# Editing a minibinder against a Prevotella TonB domain

The starting design is a helical minibinder of 83 residues, set against the C-terminal region of a TonB protein from an unclassified Prevotella.

Target: MVQTKAQENVQDDGKYTAGLLKAGDEAPDFVIENGDTLAGMHLKDFRGRYVVLDFWASWCGDCRREIPAVKALHKRFASDGVVFIGVSVDQKKEAWMKCVRDNGMDWVHHSELKPWKETGISADYNIKWIPTMYVVDPKGRIALATIKTEEVEKYLSSVF

Starting design: SDLEEVKEELKEVSEDLDDDRIEELARKARRLMREHSEDEKASDVFMDVHHGLQEIVGDPELTDEEAKKIFSELIEEIEEVLQ

Co-folded model of the target and the binder:
């Protein structure tokens, strides 16, 4: 696939993804907390389903620009049983939840509500850049790690 | 060096917390992150500067004290690489 001119301006994207978990790695478990739904569930409770993890923050302009694409992804694949979990590195609940409400991000949301560098999940998933997305397969292994929402769409389209 | 220049700009901007200057410096840091892609330490620092400044200007719930703490941590990170 030939990249667009816009993608050519983001040279050496490999720098932002080189340290991410790789396909086949076991997805680190975590407990969903501080969102208004499914608090107390573990990532491992979703075995049998594909899970999309969307690492973002309400203060992140790039992340906000991608919200329409993530919503389209959810609209298209949630009926196939794909679970979406927004993992926010916001430290302030009000800013985070206002952004979720204002943008109609009607899926599962999780945040430790700590500074990014102090969150366990960012260390476990090697998150150095946002937005970053992971796809976890039904056996709990990483299927894809990417900073591009279109790569998630392509992957899920190939499965469903 | 670009790191020394950004460090001094961080110090200046942290004194008045001018959102326009913070946003301009965040854009500069993002550009420098890409320009220094072959220097992992410098690129990682510019990436952290970019995200830290985006948090300061983009989160209305952060206090000035919390914002200045982020500035101090970014400056310290730059100083560690410059050693």
């Amino acid at each position: 696939m030939v990249q667009t001119k816009a993608q050519e301006n983001v040279q050496d994207d490999g720098k932002y993804t080189a340290g991410l978990l790789k396909a086949g790695d076991e997805a680190p478990d975590f407990v969903i907390e501080n969102g208004d739904t499914l608090a107390g569930m573990h990532l491992k409770d979703f075995r049998g389903r594909y899970v999309v993890l969307d690492f973002w923050a309400s203060w992140c302009g790039d992340c906000r620009r991608e919200i329409p694409a993530v919503k389209a992804l959810h609209k298209r694949f949630a009926s196939d049983g794909v679970v979406f979990i927004g993992v926010s590195v916001d430290q302030k609940k009000e800013a985070w939840m206002k952004c979720v409400r204002d943008n109609g991000m009607d899926w599962v949301h999780h945040s430790e509500l700590k500074p990014w560098k102090e969150t366990g999940i960012s260390a476990d998933y090697n998150i150095k850049w946002i937005p970053t997305m992971y796809v976890v397969d039904p056996k709990g292994r990483i299927a894809l790690a990417t900073i591009k929402t279109e790569e998630v769409e392509k992957y899920l389209s190939s499965v469903f | 060096s670009d790191l020394e220049e950004v460090k001094e700009e961080l110090k200046e901007v942290s004194e008045d917390l001018d959102d326009d200057r913070i946003e301009e410096l965040a854009r500069k840091a993002r550009r420098l992150m890409r320009e220094h892609s072959e220097d992992e330490k410098a690129s990682d620092v510019f990436m952290d500067v970019h995200h830290g400044l985006q948090e300061i200007v983009g989160d209305p719930e952060l206090t000035d004290e919390e914002a200045k703490k982020i500035f101090s941590e970014l400056i310290e990170e730059i100083e560690e690489v410059l050693q």

Nothing here is measured in a lab: every structure and every outcome is a computer prediction.

The binder leads with its third helix. Its Met47, His50, His51, Gln54 and Glu55 lie across an aromatic surface formed by target Tyr16, Trp59, Trp116 and Trp129, while its Asp44 and Asp48 pair with target Lys128 and Lys117. From helix 2, binder Arg30 reaches target Asp62, and binder Met33 joins the aromatic patch. The loop after helix 3 and Glu66 of binder helix 4 gather around target Lys92.

Each trial makes an edit to the working design, meaning the best binder so far.

Trial 1. Q: Binder Met33, in helix 2, rests against target Tyr16 and Trp129. Is M33A worth synthesizing if the goal is tighter binding? A: Probably not; predicted binding looks unchanged. Alanine keeps no lasting contact, while binder Ser37 now meets target Lys15 and other contacts shift. The methionine's packing seems dispensable, or those shifts make up for it. Met33 stays.

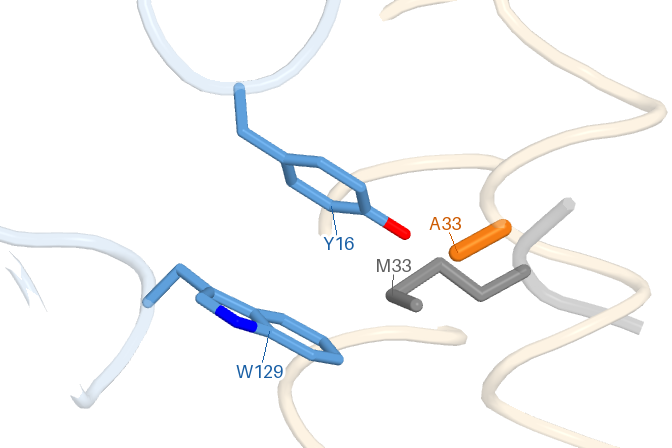
M33A beside target Tyr16 and Trp129, with the old side chain in gray, the new one in orange and target residues in blue. Each close-up shows one of several predicted models, with close polar atoms joined by dashes; the text goes by what most predictions agree on, which may be fewer bonds.

Trial 2. Q: Binder Asp59, in the loop, touches target Trp59 and Lys92 and sits near the like charge of target Asp90. Is D59R worse at binding than the working design? A: Yes, it is predicted to be worse. Arginine lies against target Trp59 and Gln91, but both it and binder Glu61 lose touch with Lys92. A long, positive side chain may suit the surroundings of that lysine poorly. The edit is dropped.

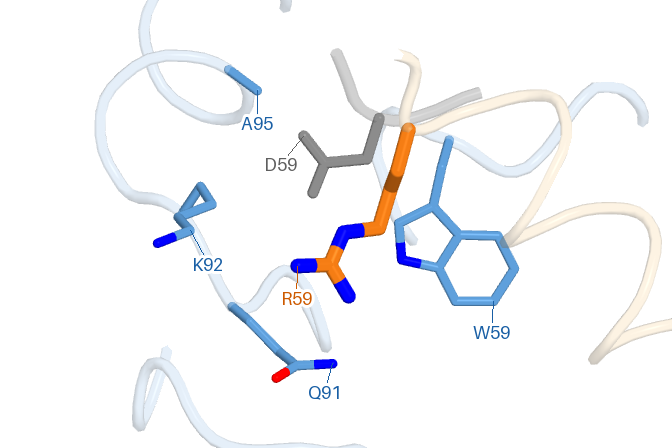
D59R with target Trp59, Gln91, Lys92 and Ala95.

Trial 3. Q: Binder Glu55, in helix 3, leans on target Trp59 and hydrogen-bonds to target Gln91. Would E55S make the design bind any differently? A: Yes, far more weakly, by prediction. Serine still meets Trp59, but the hydrogen bond disappears and the neighboring loop's contacts rearrange. Serine is probably too short to carry a polar group out to Gln91. Glu55 is retained.

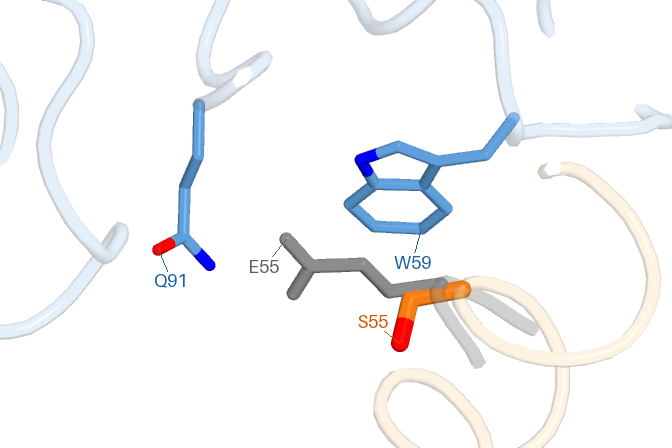
E55S next to target Trp59 and Gln91.

Trial 4. Q: Binder Gln54, also in helix 3, sits against target Trp59. True or false: Q54E strengthens binding. A: True, predicted binding improves. Glutamate keeps the Trp59 contact, and binder His51 now reaches target Ile130. The edit adds a negative charge with little change in shape and may let the helix settle differently, though the contacts offer no firm explanation. Q54E enters the working design.

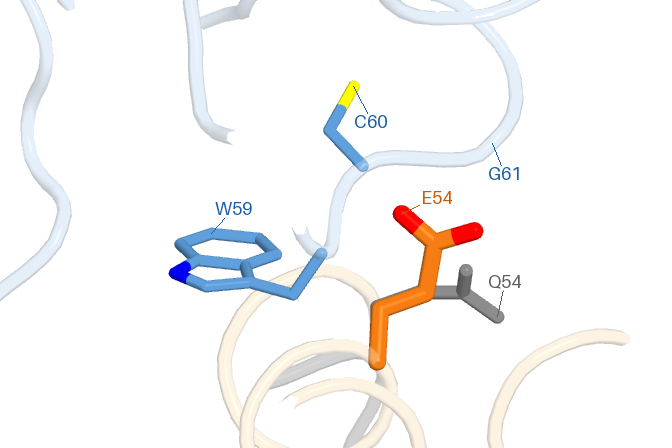
Q54E alongside target Trp59, Cys60 and Gly61.

Trial 5. Q: Binder Asp44, in helix 3, forms a salt bridge with target Lys128. Is D44L worth making for a tighter binder? A: Probably not; computed binding is about the same. Leucine only grazes the lysine, and the bridge is gone. Salt bridges open to water often contribute little net stability, which may be the case here. Asp44 remains.

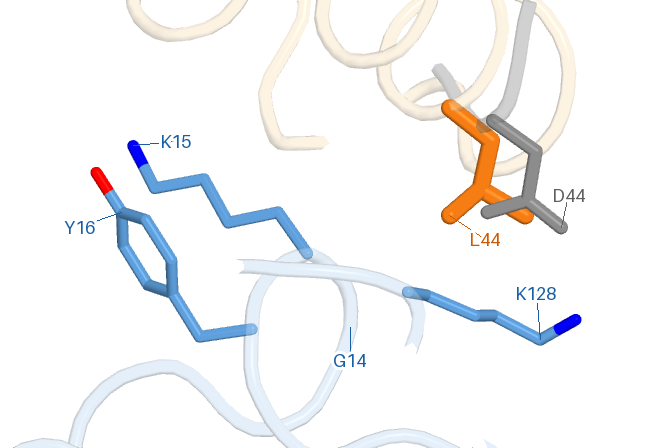
D44L among target Gly14, Lys15, Tyr16 and Lys128.

Trial 6. Q: Binder Glu66, in helix 4, makes a salt bridge with target Lys92. Does E66Q bind worse than the working design? A: Yes, it is expected to be far worse. The prediction cannot place this variant reliably on the target, so its contacts cannot be read. Glutamine has nearly the shape of glutamate without the charge, which suggests that the charge matters here. The edit is discarded.

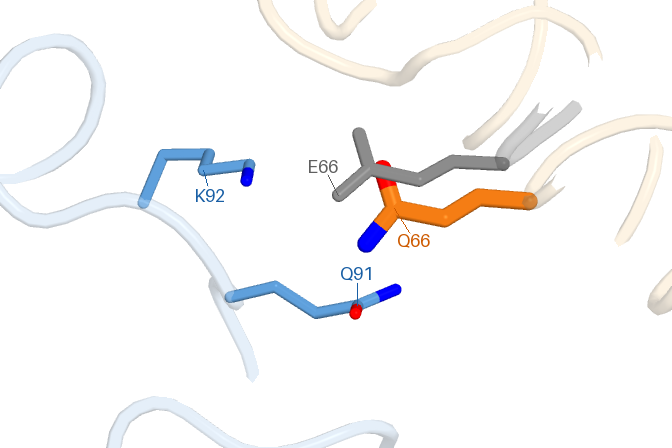
E66Q with target Gln91 and Lys92.

Trial 7. Q: Binder Met47, in helix 3, nestles against target Tyr16, Lys128 and Trp129. Would M47I change how strongly the design binds? A: Yes, it is predicted to bind more strongly. Isoleucine stays against Tyr16 and Trp129 and lets go of Lys128. No added contact explains the gain, but a branched, less flexible hydrophobic side chain may fit those rings while giving up less freedom of motion. M47I is carried forward with Q54E.

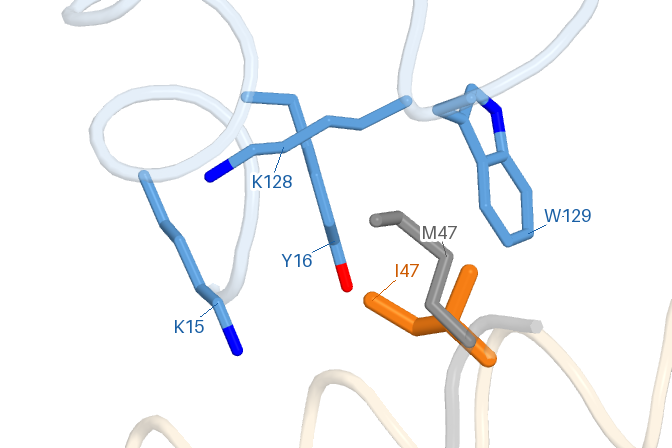
M47I amid target Lys15, Tyr16, Lys128 and Trp129.

Trial 8. Q: Binder Arg34, in helix 2, just brushes target Asp12. True or false: R34E tightens binding. A: False; modelled binding is essentially unchanged. Glutamate finds no consistent partner on the target. Since even a charge reversal makes so little difference, this position probably lies at the fringe of the interface. The working design keeps Arg34.

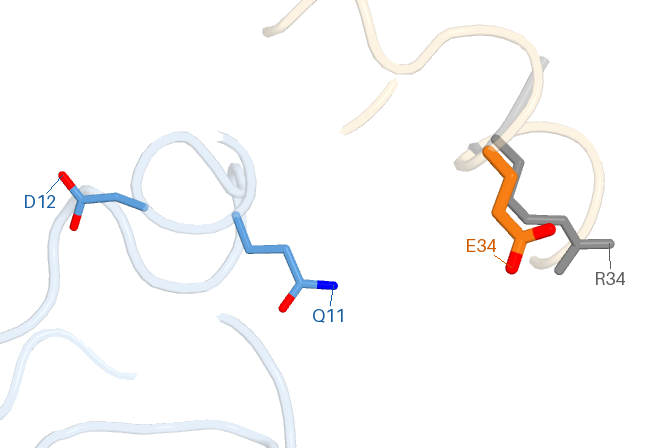
R34E with target Gln11 and Asp12.

Trial 9. Q: E55I replaces binder Glu55, which contacts target Trp59 and hydrogen-bonds to Gln91, with a hydrophobic residue. Is it worth synthesizing for tighter binding? A: No, it is predicted to bind far worse. Isoleucine touches Trp59 but cannot form the hydrogen bond. Binder Asp59 and Glu61 also stop packing against target Lys92, although Asp59 gains a salt bridge to it. As with serine, touching the tryptophan seems no substitute for the carboxylate. Glu55 stays.

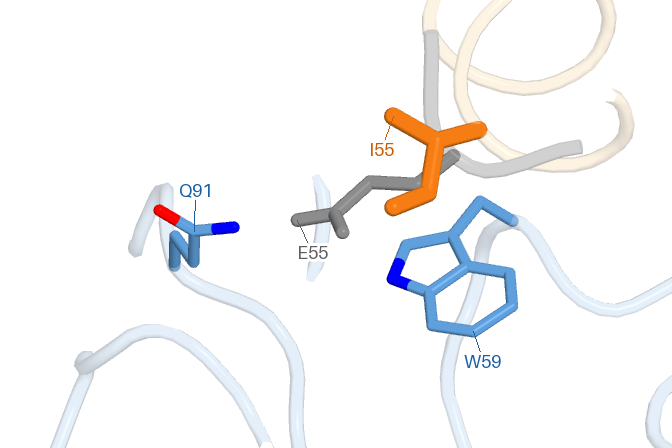
E55I beside target Trp59 and Gln91.

Trial 10. Q: E66W puts a large aromatic residue where binder Glu66 pairs with target Lys92. Is this variant a weaker binder than the working design? A: Yes, far weaker in the prediction. Tryptophan lies against the lysine with no salt bridge, and binder Asp59 and Glu61 lose their packing there. Taken with E66Q, this suggests that neither similar shape nor extra bulk replaces the negative charge. Glu66 is kept.

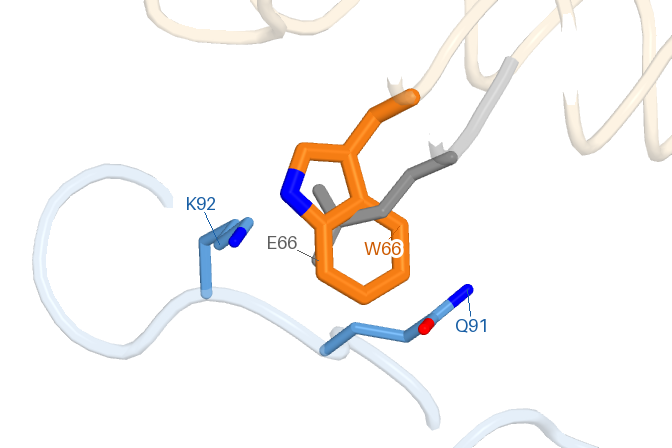
E66W near target Gln91 and Lys92.

Trial 11. Q: Binder Arg34 has only its glancing contact with target Asp12. Would R34M leave the design binding any differently? A: No, essentially no differently, as computed. Methionine skims target Tyr16, probably too lightly to bury much surface. A salt bridge that the working design makes between binder Lys69 and target Glu118 also disappears, at no evident cost. The edit is not adopted.

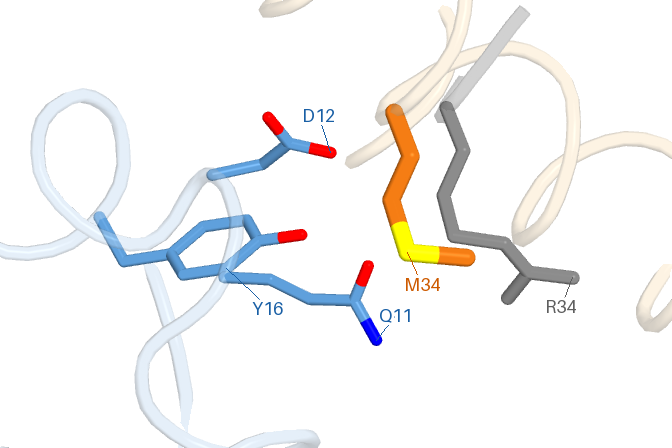
R34M with target Gln11, Asp12 and Tyr16.

Trial 12. Q: Binder His51, in helix 3, sits among target Trp59, Trp116, Trp129 and Ile130. True or false: H51S strengthens binding. A: False; predicted binding gets weaker. Serine makes only faint contact with Trp59 and Trp116 and no longer reaches the others. The histidine ring likely fills a space between these large side chains that serine leaves open. His51 remains.

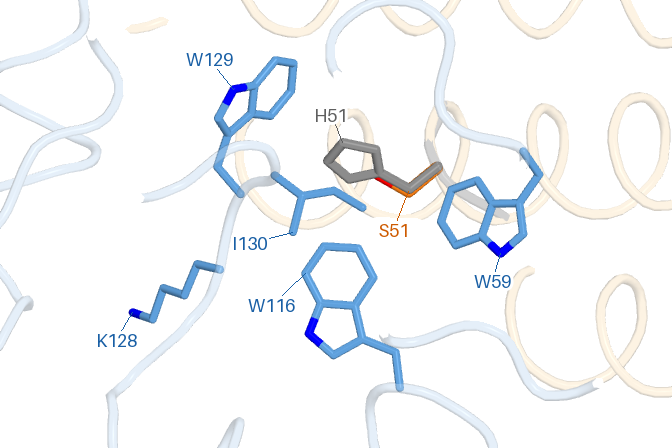
H51S among target Trp59, Trp116, Trp129 and Ile130.

Trial 13. Q: In the working design, binder Glu54 rests on target Trp59 and hydrogen-bonds to the backbone of target Gly61. Is E54A worth making to gain affinity? A: Probably not; predicted affinity holds about level. Alanine keeps the Trp59 contact, while the hydrogen bond goes, as does the contact between binder His51 and target Ile130. Neither therefore looks essential, and the earlier gain from Q54E cannot safely be credited to them or to charge. Glu54 stays.

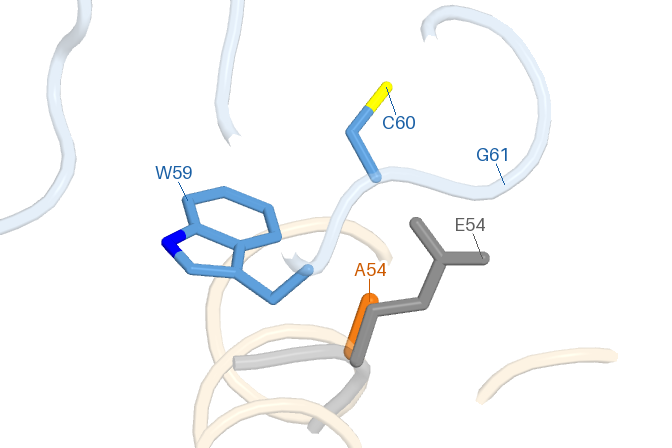
E54A next to target Trp59, Cys60 and Gly61.

Trial 14. Q: Binder Glu40, early in helix 3, scarcely reaches target Lys128. Is E40Y worse at binding than the working design? A: No, the two are predicted to be comparable. Tyrosine settles against target Lys15 instead. A ring laid on a flexible lysine at the rim of the site may simply add little. The working design is unchanged.

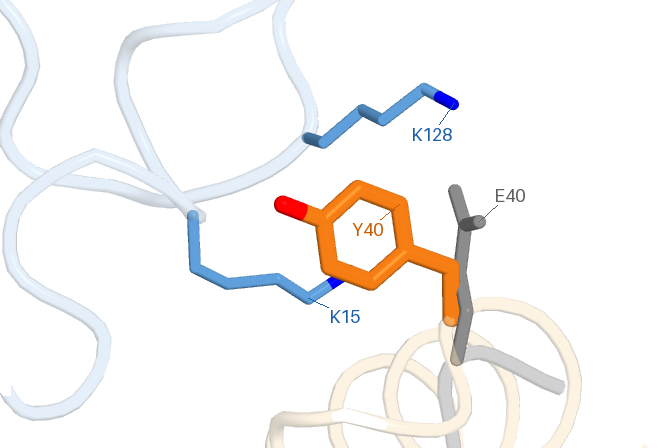
E40Y with target Lys15 and Lys128.

Trial 15. Q: Binder Lys69, in helix 4, forms a salt bridge with target Glu118. Would K69E alter binding? A: No, expected binding is much the same. The bridge breaks, and glutamate holds no stable contact with the target. It can probably turn toward water and avoid the like charge. This agrees with R34M, where the same bridge vanishes without apparent harm. Lys69 is retained.

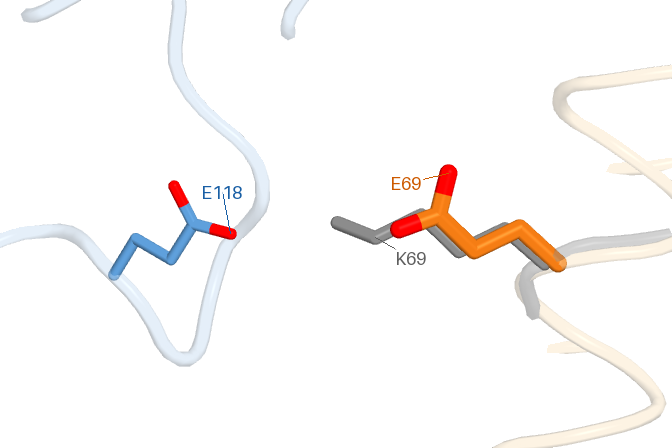
K69E and target Glu118.

Trial 16. Q: E40L swaps binder Glu40, with its slight touch on target Lys128, for an aliphatic side chain. True or false: this improves binding. A: False; computed binding is essentially unchanged. Leucine makes no persistent contact, so it presumably finds no hydrophobic surface to cover. Acidic, aromatic and aliphatic residues all fare alike here, and Glu40 stays.

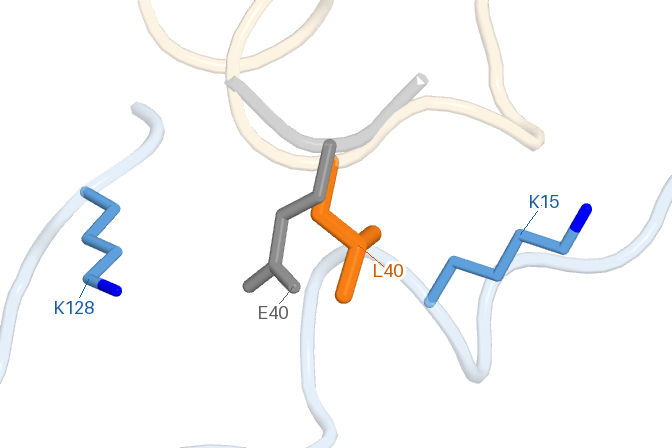
E40L with target Lys15 and Lys128.

Trial 17. Q: Binder Glu61, in the loop, lies against target Lys92 and Glu94, close to the latter's negative charge. Is E61Y worth synthesizing if the goal is tighter binding? A: Yes, likely worth it, as predicted binding improves. Tyrosine keeps those contacts and extends to target Ala95. It probably helps by relieving repulsion from Glu94, by offering a broad ring for packing, or both. E61Y joins the working design.

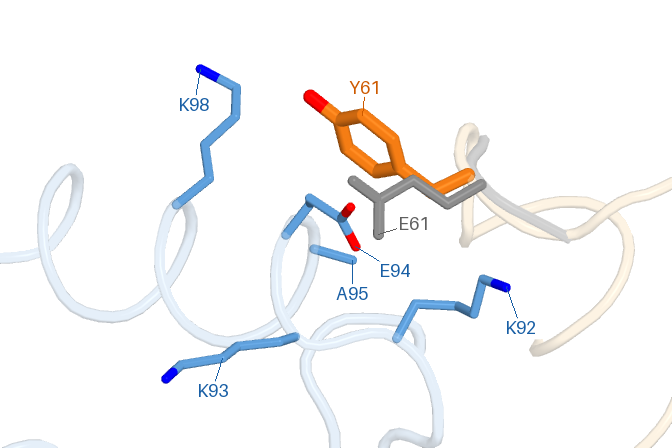
E61Y beside target Lys92, Glu94, Ala95 and Lys98.

The best design overall combines Q54E, M47I and E61Y. It is predicted to bind far better than the starting design, and its interface is modelled with confidence.

Final design: SDLEEVKEELKEVSEDLDDDRIEELARKARRLMREHSEDEKASDVFIDVHHGLEEIVGDPYLTDEEAKKIFSELIEEIEEVLQ

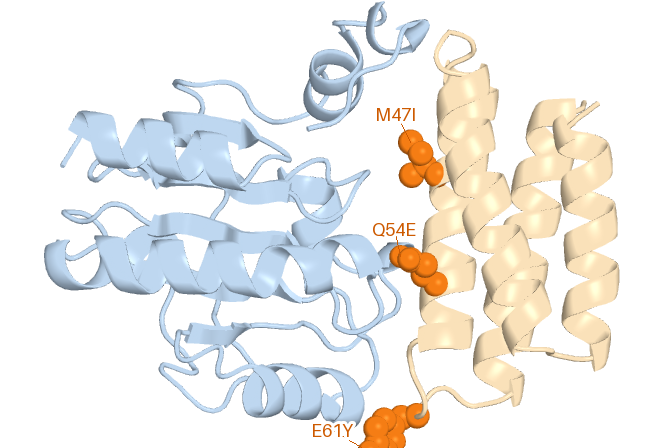
The whole final complex, with the target in pale blue, the binder in pale orange and the side chains changed by M47I, Q54E and E61Y as orange spheres.

So what does this target want from a binder? The predictions favor a helix that covers its aromatic surface. At binder position 47 they prefer isoleucine to methionine against target Tyr16 and Trp129, and at position 51 they prefer a histidine ring to a small serine among the target's tryptophans. Position 54 is harder to read: glutamate improves on glutamine, yet alanine does about as well as glutamate.

Around target Gln91 and Lys92, the predictions favor specific acidic partners. Binder Glu55 supplies the hydrogen bond to Gln91 and binder Glu66 the salt bridge to Lys92, and every replacement tried at either position brings a large predicted loss. The preference is local, since at binder position 61, facing target Glu94, neutral tyrosine does better than glutamate.

Binder positions 33, 34, 40, 44 and 69 tolerate the edits tried without benefiting, so a salt bridge or packing contact seen in a model need not be one the interface depends on. For tighter predicted binding, keep the aromatic surface covered, and avoid removing the carboxylates at binder positions 55 and 66, shrinking His51, or placing arginine at position 59 beside the target's Lys92.